A phenylalanine beside an aspartate, on a loop near the C-terminus, was the most distinctive residue of the site addressed on the target, a CENP-V/GFA domain-containing protein from Gammaproteobacteria. The binder was a helical minibinder of 72 residues. All structures and outcomes described here were computed, not measured, with each design judged at its predicted interface.

Target sequence: MATYTASCMCESVSVEVEGDPVGMGICHCKVCRAWSASPVNGFALWPRDKMTIAKGEDQIESYTSSEDNQRAWCKQCGGHLYHIAGPLGMVDVYPSLIEDLEFKPGLHVNYENTIMPMKDGLPKFKDFPSDFGGSGETLPE

Starting binder: SKELARILKAEMRAVKYRIRKLKAAMKEVKKANPGGDDEELQAILEELREKLVRAIFEYAQLEHQYEKALNQ

In silico complex, binder last:
């Protein structure tokens, strides 16, 4: 079983995840863009209990929204590390930080909010798949 | 191709059925453990949740492949 490591820019904080991601995707929502200061947010999901803090737990700060979503970063360099998606029972350990994980997204979510359309042949959900509580509607790429 | 589309549709139905069963199982576990205090039931719930999320991603991929097959 593979173990992956994500570290912040200054390397004061490292987290580990055990096993391959349950799923990967690209989020275009306004919250993710505001948080990341990036036009899109690439994500990879694991069950919450597969993530451990390998280094620097005391250097982690976090922000929890009213919807049980916690986003964490290194207080030394500001580097973002993970997002606990409480409603899903999953954690997104940002795949951009994991050099030996091949990023193979399977879908886009919140595409109605996109500021960077992507013609990659993947399904573009307006919001989410219906089984995640979205409309299930897809949009043209 | 019509043959590929038929195969994909059958797989979609099987995955959707699995999703429904997983959701039902999770509902029963939550009902049996309303405060989340039973560690064994909580572990079962988390296992079911992982399976559910995997199945939803799988369904989305099959659905997309099915739509592509219809347009060939």
């Amino acid at each position: 079983m593979a173990t992956y490591t994500a570290s912040c820019m200054c390397e004061s904080v490292s987290v580990e995840v055990e096993g391959d991601p349950v799923g990967m995707g690209i989020c275009h929502c306004k919250v993710c863009r505001a948080w990341s200061a990036s036009p899109v947010n690439g994500f990879a999901l694991w069950p919450r209990d597969k993530m451990t803090i390998a280094k620097g737990e005391d250097q982690i700060e976090s922000y929890t929204s009213s919807e049980d979503n916690q986003r964490a970063w290194c207080k030394q360099c500001g580097g973002h590390l993970y997002h606990i998606a409480g409603p899903l029972g999953m954690v997104d350990v940002y795949p951009s930080l994991i050099e030996d994980l091949e990023f193979k997204p399977g879908l886009h979510v919140n595409y109605e909010n996109t500021i960077m359309p992507m013609k990659d042949g993947l399904p573009k959900f307006k919001d989410f798949p219906s089984d995640f509580g979205g409309s299930g509607e897809t949009l043209p790429e | 191709s019509k043959e590929l589309a038929r195969i994909l549709k059958a797989e979609m139905r099987a995955v959707k059925y699995r999703i429904r069963k997983l959701k039902a199982a999770m509902k029963e576990v939550k009902k049996a453990n309303p405060g989340g205090d039973d560690e064994e039931l909580q572990a079962i719930l988390e296992e079911l949740r992982e399976k559910l999320v995997r199945a939803i991603f799988e369904y989305a991929q099959l659905e997309h492949q099915y739509e592509k097959a219809l347009n060939q």

That phenylalanine, Phe132, belonged to a largely nonpolar target surface that included Val22, Met24, Leu45, Met90 and Leu107. The binder laid its second helix across it, with Val53, Ile56 and Phe57 in the middle and Gln61 and His64 hydrogen-bonded to target backbone further along. From the first helix, Lys16 and Lys23 formed salt bridges with the target's Asp131. Each variant was compared with its parent, the best design up to that point.

## Variant 1

Glu46Ser, Val53Lys, Phe57His and Gln61Leu together ranked far worse than the starting design. No reliable binding pose emerged. Charged and polar groups had replaced two side chains resting on nonpolar target surface, and leucine could not reproduce the hydrogen bond from Gln61 to the target's Gly106 backbone. Any of these changes might have contributed.

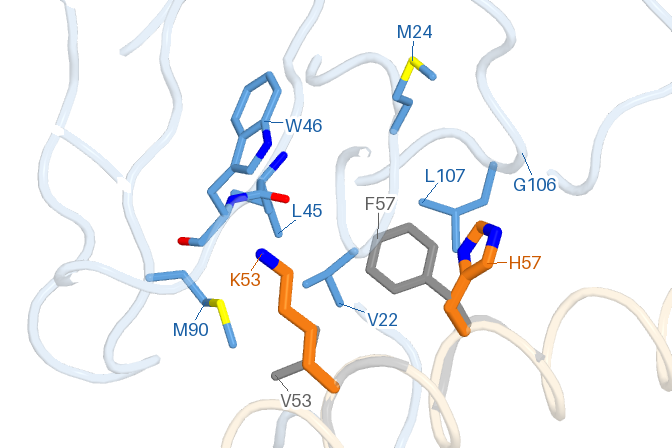
Phe57His and Val53Lys, overlaid on the parent's pose near target Val22, Met90 and Leu107, with old side chains gray, new ones orange and target residues blue. Throughout, dashed lines are the polar contacts of just the one model drawn; the text follows the consensus of the predictions, so the two can differ.

## Variant 2

Lys16Arg with Glu67Lys was predicted to be helpful, and this variant became the parent. Arginine kept the salt bridge to the target's Asp131, while Lys67 grazed the target's Thr138, where glutamate had made no lasting contact. These small differences did not clearly explain the gain.

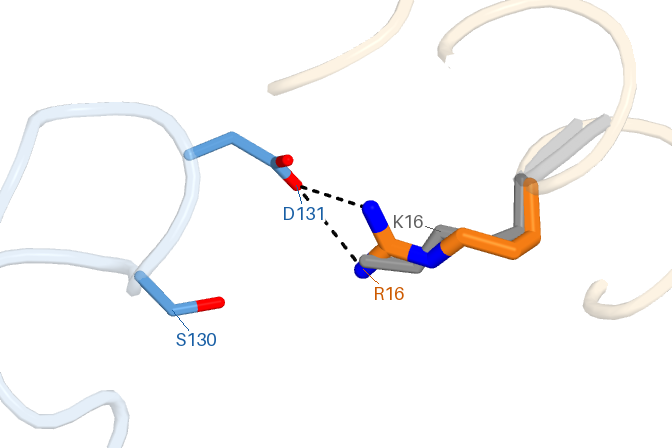
Lys16Arg beside target Ser130 and Asp131.

## Variant 3

Glu50Arg and Ala60Glu were predicted to be very harmful. The model could no longer place the binder with confidence. In the parent, Glu50 had rested on the target's Val22 and Pro47, and Ala60 on its Phe125. Pushing a carboxylate against that aromatic ring was plausibly costly, although the charge reversal at position 50 could not be excluded as a cause.

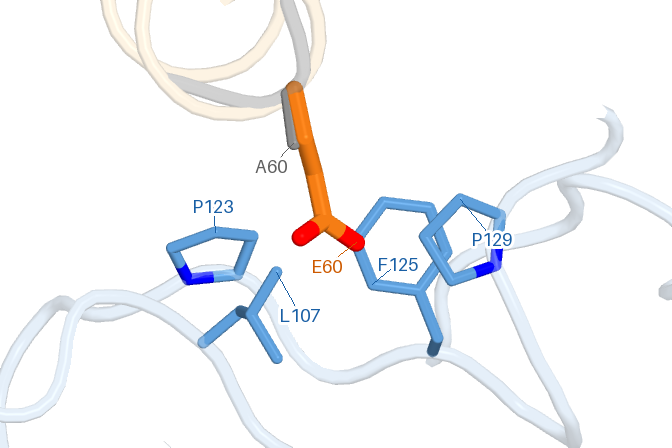
Ala60Glu, overlaid on the parent's pose among target Leu107, Pro123, Phe125 and Pro129.

## Variant 4

The combination of Arg16Lys, Val53Leu, Ala60Trp and His64Met ranked far below the parent. Again there was no dependable pose. Lys16 had been tolerated in the starting design, so suspicion fell on the other substitutions: two enlarged side chains already touching the target, and methionine removed the histidine's hydrogen bond to the target's Gly121 backbone.

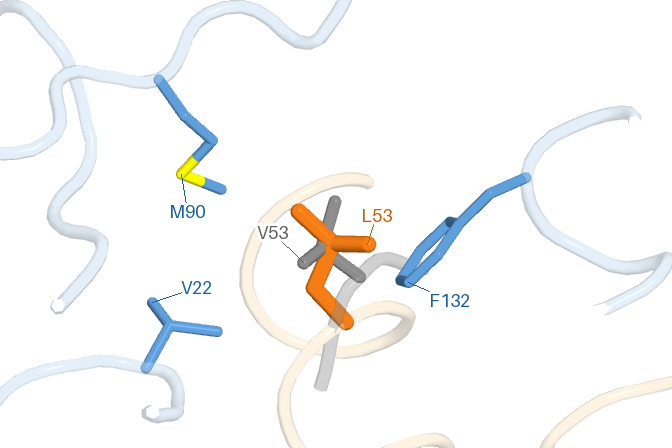
Val53Leu with target Val22, Met90 and Phe132.

## Variant 5

Arg54Gly paired with Ala60Glu also ranked far worse. The complex could not be modelled confidently. A second failure with Glu60 strengthened the case against a charge beside the target's Phe125. It did not isolate that effect, since glycine both removed the arginine that had lain on the target's Val22 and tends to destabilize helices.

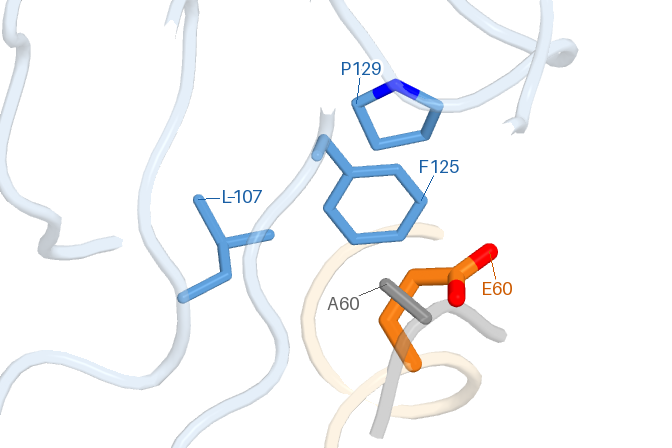
Ala60Glu near target Leu107, Phe125 and Pro129.

## Variant 6

Lys23Arg, Arg49Ala, Phe57Leu and His64Asn were predicted to be harmful as a set. Leu57 kept the target's Leu107 and Phe132 and reached Val22, but lost Gly23, Met24 and Leu45. Ala49 only brushed the target's Leu88, and Asn64 retained its backbone hydrogen bond while losing target Leu122. Arg23 traded the Asp131 salt bridge for a backbone hydrogen bond, and the binder's Glu46 approached the like-charged target Asp49. A new hydrogen bond from binder Lys68 to target Gly121 apparently did not offset the thinner packing.

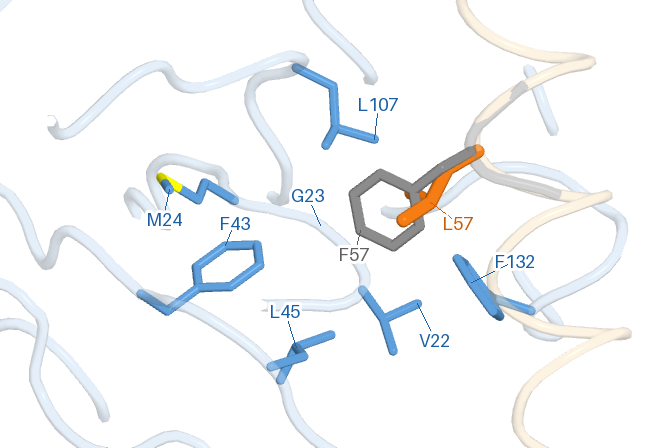
Phe57Leu among target Val22, Met24, Leu45, Leu107 and Phe132.

## Variant 7

With Ile19Pro and Arg49Lys, the design ranked worse. Lys49 only skimmed the target's Gly86 to Gly89, whereas arginine had rested against Leu88 and Gly89. Pro19 still touched the target's Asp131, but the binder's Arg16 lost its salt bridge there, even as Lys23 gained contact. Proline may have distorted the first helix.

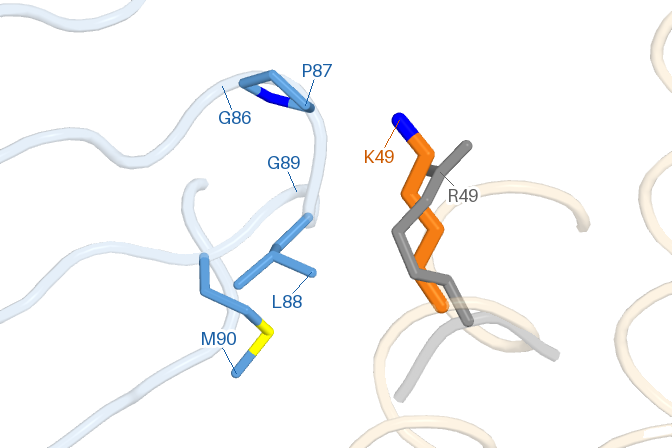
Arg49Lys alongside target residues Gly86 to Met90.

## Variant 8

Glu28Ala, Glu46Ser, Leu52Phe and Ile56Val together ranked better and were carried forward as the new parent. Phe52 lay against the target's Asp131 and Phe132, where leucine had made no stable contact. The smaller Val56 kept both of those partners and added Pro129. Ser46 hydrogen-bonded to the target's Asp49, which the earlier glutamate would have tended to repel, while position 28 remained off the interface. Fuller coverage of the Phe132 loop and the new hydrogen bond were both plausible sources of the gain.

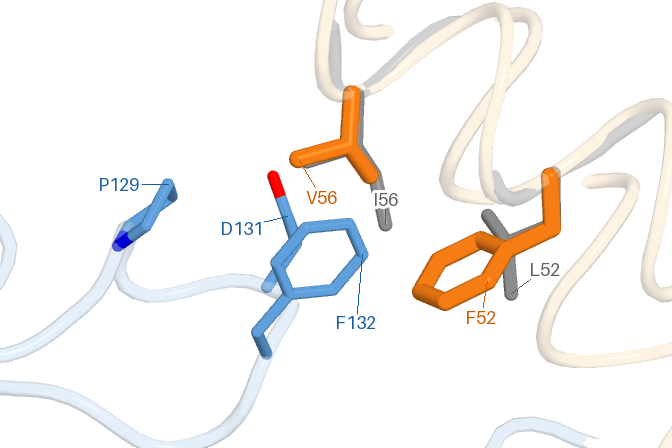
Ile56Val and Leu52Phe beside target Pro129, Asp131 and Phe132.

## Variant 9

Phe52Ile with Phe57Tyr was predicted to be harmful. Ile52, like the original leucine, did not engage the target. Tyr57 formed hydrogen bonds to the backbone of target Met24 and Gly106 but gave up its packing on Met24, Leu45 and Phe132. Both substitutions thus withdrew from the target's Phe132, and the polar gains seemed insufficient compensation.

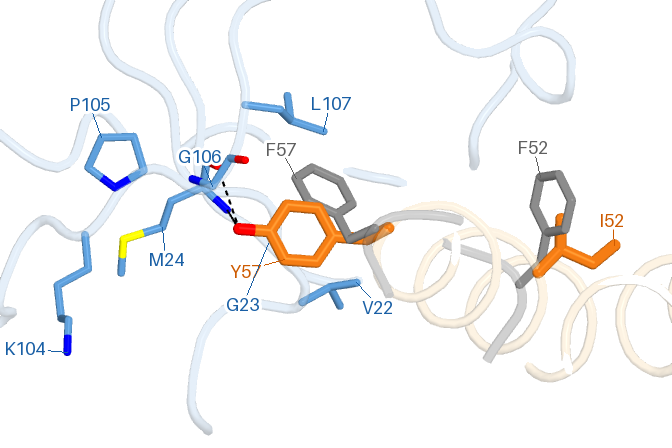
Phe57Tyr and Phe52Ile, with target Val22, Gly23, Met24, Gly106 and Leu107.

## Variant 10

Lys23Arg and Glu50Val were predicted to be harmless but brought no advantage, so the parent was retained. Arg23 preserved the salt bridge to the target's Asp131 and also bonded to its backbone. Val50 covered the target's Val22 and Pro47 as glutamate had, suggesting that this contact needed no charge. The binder's Phe57 lost touch with target Leu45 at no evident cost.

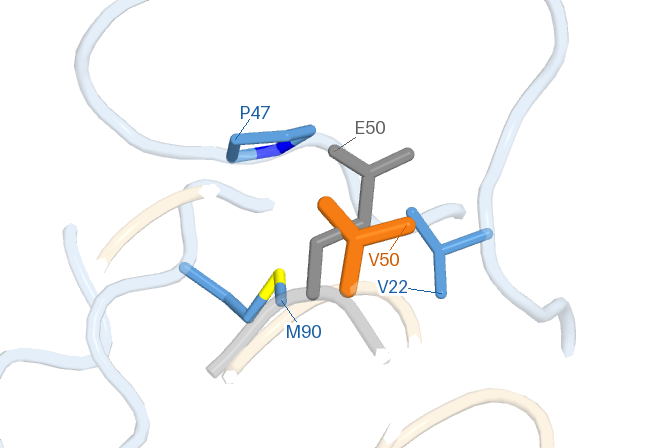
Glu50Val against target Val22, Pro47 and Met90.

## Variant 11

A large drop in rank followed Ser46Asn and Phe57Thr. Threonine made only glancing contact with the target's Leu107, vacating the patch that phenylalanine had covered from Met24 to Phe132. Asn46 lost the hydrogen bond to the target's Asp49. The missing ring was probably the greater loss, because earlier parents had managed without that bond.

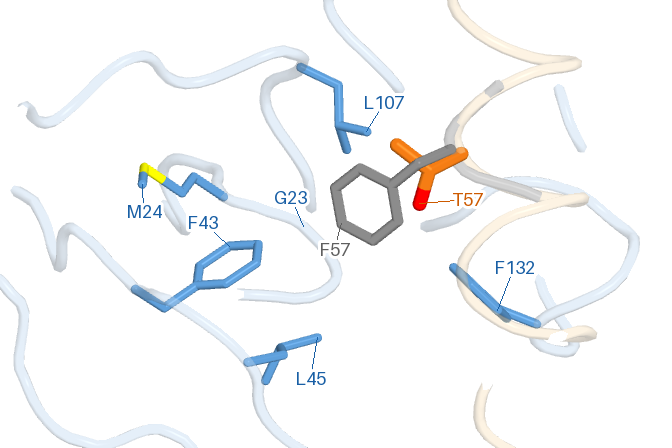
Phe57Thr among target Met24, Phe43, Leu45, Leu107 and Phe132.

## Variant 12

Lys23Gly, Phe52His, Arg54Met and Val56Phe ranked far worse in combination. The binder's positions 23, 52 and 56 all lost contact with the target's Asp131, although Met54 stayed on Val22. Phe56 reached the target's Leu107 while the neighbouring Phe57 lost Phe132, as though the added ring had crowded it aside. The hydrogen bond from binder Ser46 disappeared too.

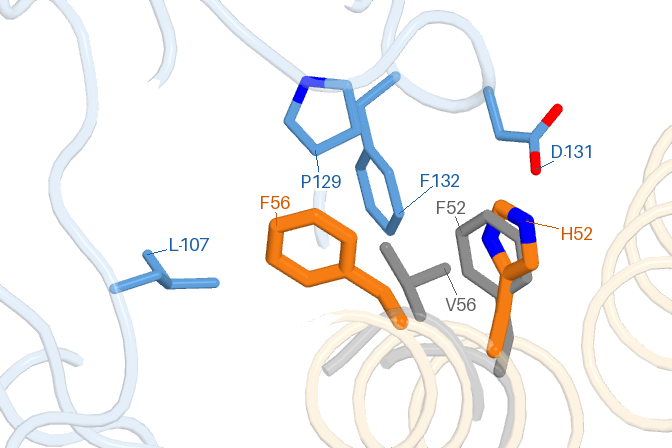
Val56Phe and Phe52His near target Leu107, Pro129, Asp131 and Phe132.

## Variant 13

Lys23Glu together with Glu50Ser left the rank essentially unchanged, and the parent stood. Glu23 replaced a salt bridge with a like charge near the target's Asp131. Ser50 only grazed the target's Val22, Pro47 and Met90, and Phe57 again lost target Leu45. The contacts alone suggested a penalty, so its absence implied that these interactions mattered little, unless the substitutions offset each other.

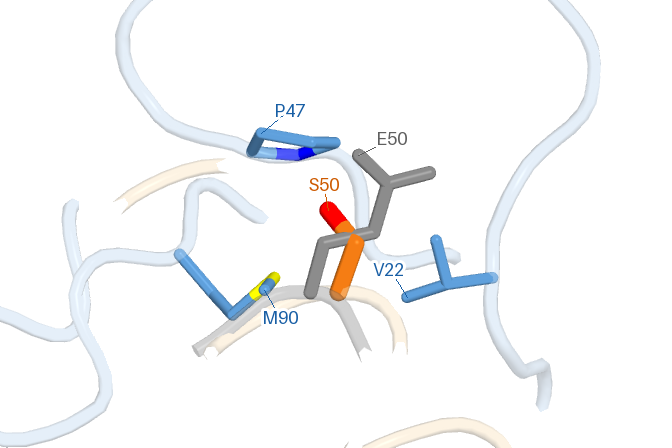
Glu50Ser near target Val22, Pro47 and Met90.

## Variant 14

Ser46Thr and Arg54Leu were predicted to be harmful. Despite keeping a hydroxyl, Thr46 made no hydrogen bond to the target's Asp49 and merely brushed it and Pro47. Leu54 lay on the target's Val22 as arginine had. The lost bond was the visible difference, though removing a positive charge near an acidic target may also have counted.

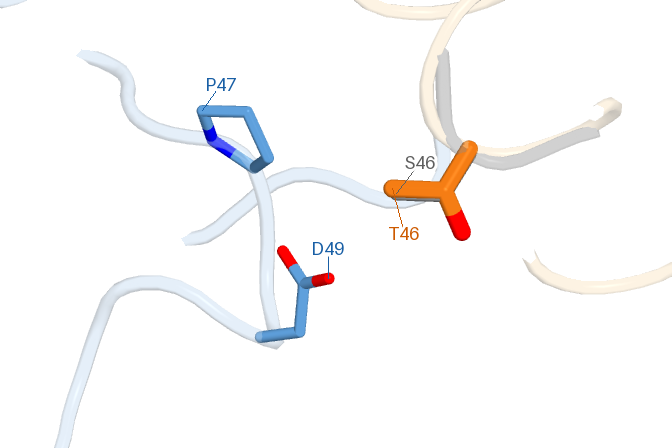
Ser46Thr beside target Pro47 and Asp49.

## Variant 15

Ile19Asn, Phe52Trp, Val53Met and His64Val ranked far below the parent. Trp52 and Met53 kept their predecessors' partners and both reached the target's Leu88, while Asn19 hydrogen-bonded to Asp131. However, Val64 lost the target's Gly121 and Leu122, and the unchanged Phe57 and Ala60 came away from target Phe132 and Phe125, respectively. Extra bulk at one end and a lost anchor at the other may have unseated the helix.

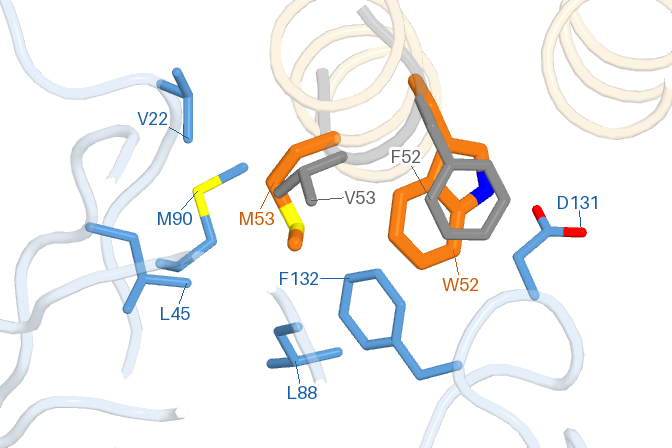
Val53Met and Phe52Trp with target Val22, Leu88, Met90, Asp131 and Phe132.

## Variant 16

Lys23His with Ala60Tyr ranked worse. His23 made no sustained contact with the target. Tyr60 extended beyond the target's Phe125 to Leu107 and Pro129, and Phe57 gained target Phe43, but Val56 lost target Pro129, Ile19 lost target Asp131 and Ser46 lost its hydrogen bond. Since even glutamate had been tolerated at position 23, the bulk of tyrosine was the likelier cause.

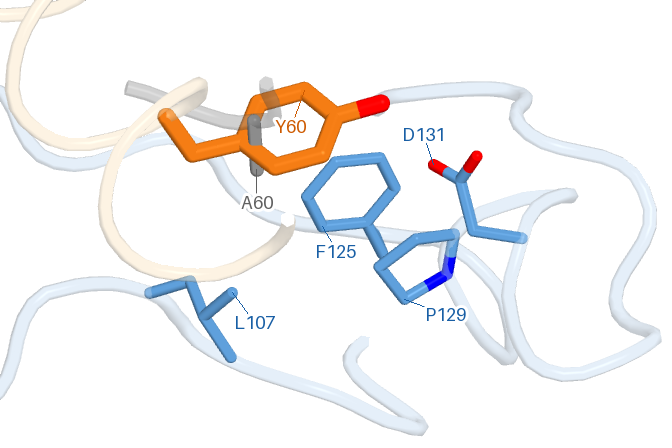
Ala60Tyr among target Leu107, Phe125, Pro129 and Asp131.

## The resulting design

Variant 8 was the best overall, ranking above the start with a confidently predicted interface. It carried Lys16Arg, Glu28Ala, Glu46Ser, Leu52Phe, Ile56Val and Glu67Lys, although neither Arg16 nor Lys67 kept a steady target contact in its model.

Final binder: SKELARILKAEMRAVRYRIRKLKAAMKAVKKANPGGDDEELQAILSELREKFVRAVFEYAQLEHQYKKALNQ

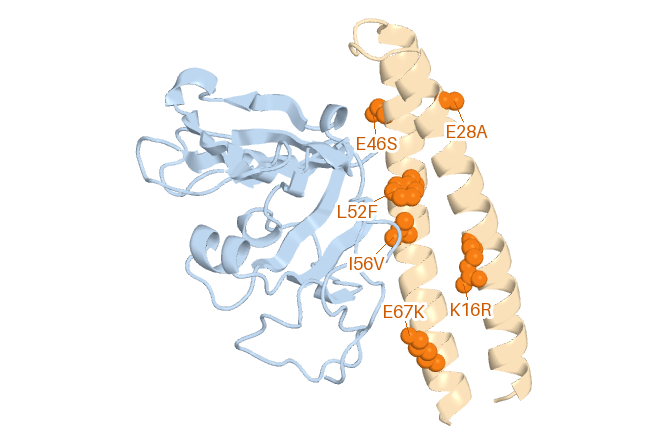
The final complex, with the target pale blue, the binder pale orange and side chains differing from the start shown as orange spheres.

Because substitutions were always combined, the preferences at individual positions remained inferences. The predictions favored a nonpolar core on the binder's second helix: phenylalanine at 57 spanning the target's Met24, Leu45, Leu107 and Phe132, another at 52 against the Phe132 loop, compact valines at 53 and 56, and alanine at 60 against target Phe125. Around that core they favored hydrogen bonds from Ser46 to target Asp49, and from Gln61 and His64 to the backbone of target Gly106 and Gly121. Arginines at 49 and 54 were never replaced without a loss, whereas positions 23 and 50 accepted varied chemistry.

The changes to avoid, on these predictions, were charge or added bulk at 53 and 60, a large ring at 56, smaller or more polar residues at 57, and proline or glycine within the helices. Extra contacts from a larger side chain were repeatedly accompanied by losses among its neighbours, so the modelled site favored a close fit over greater size.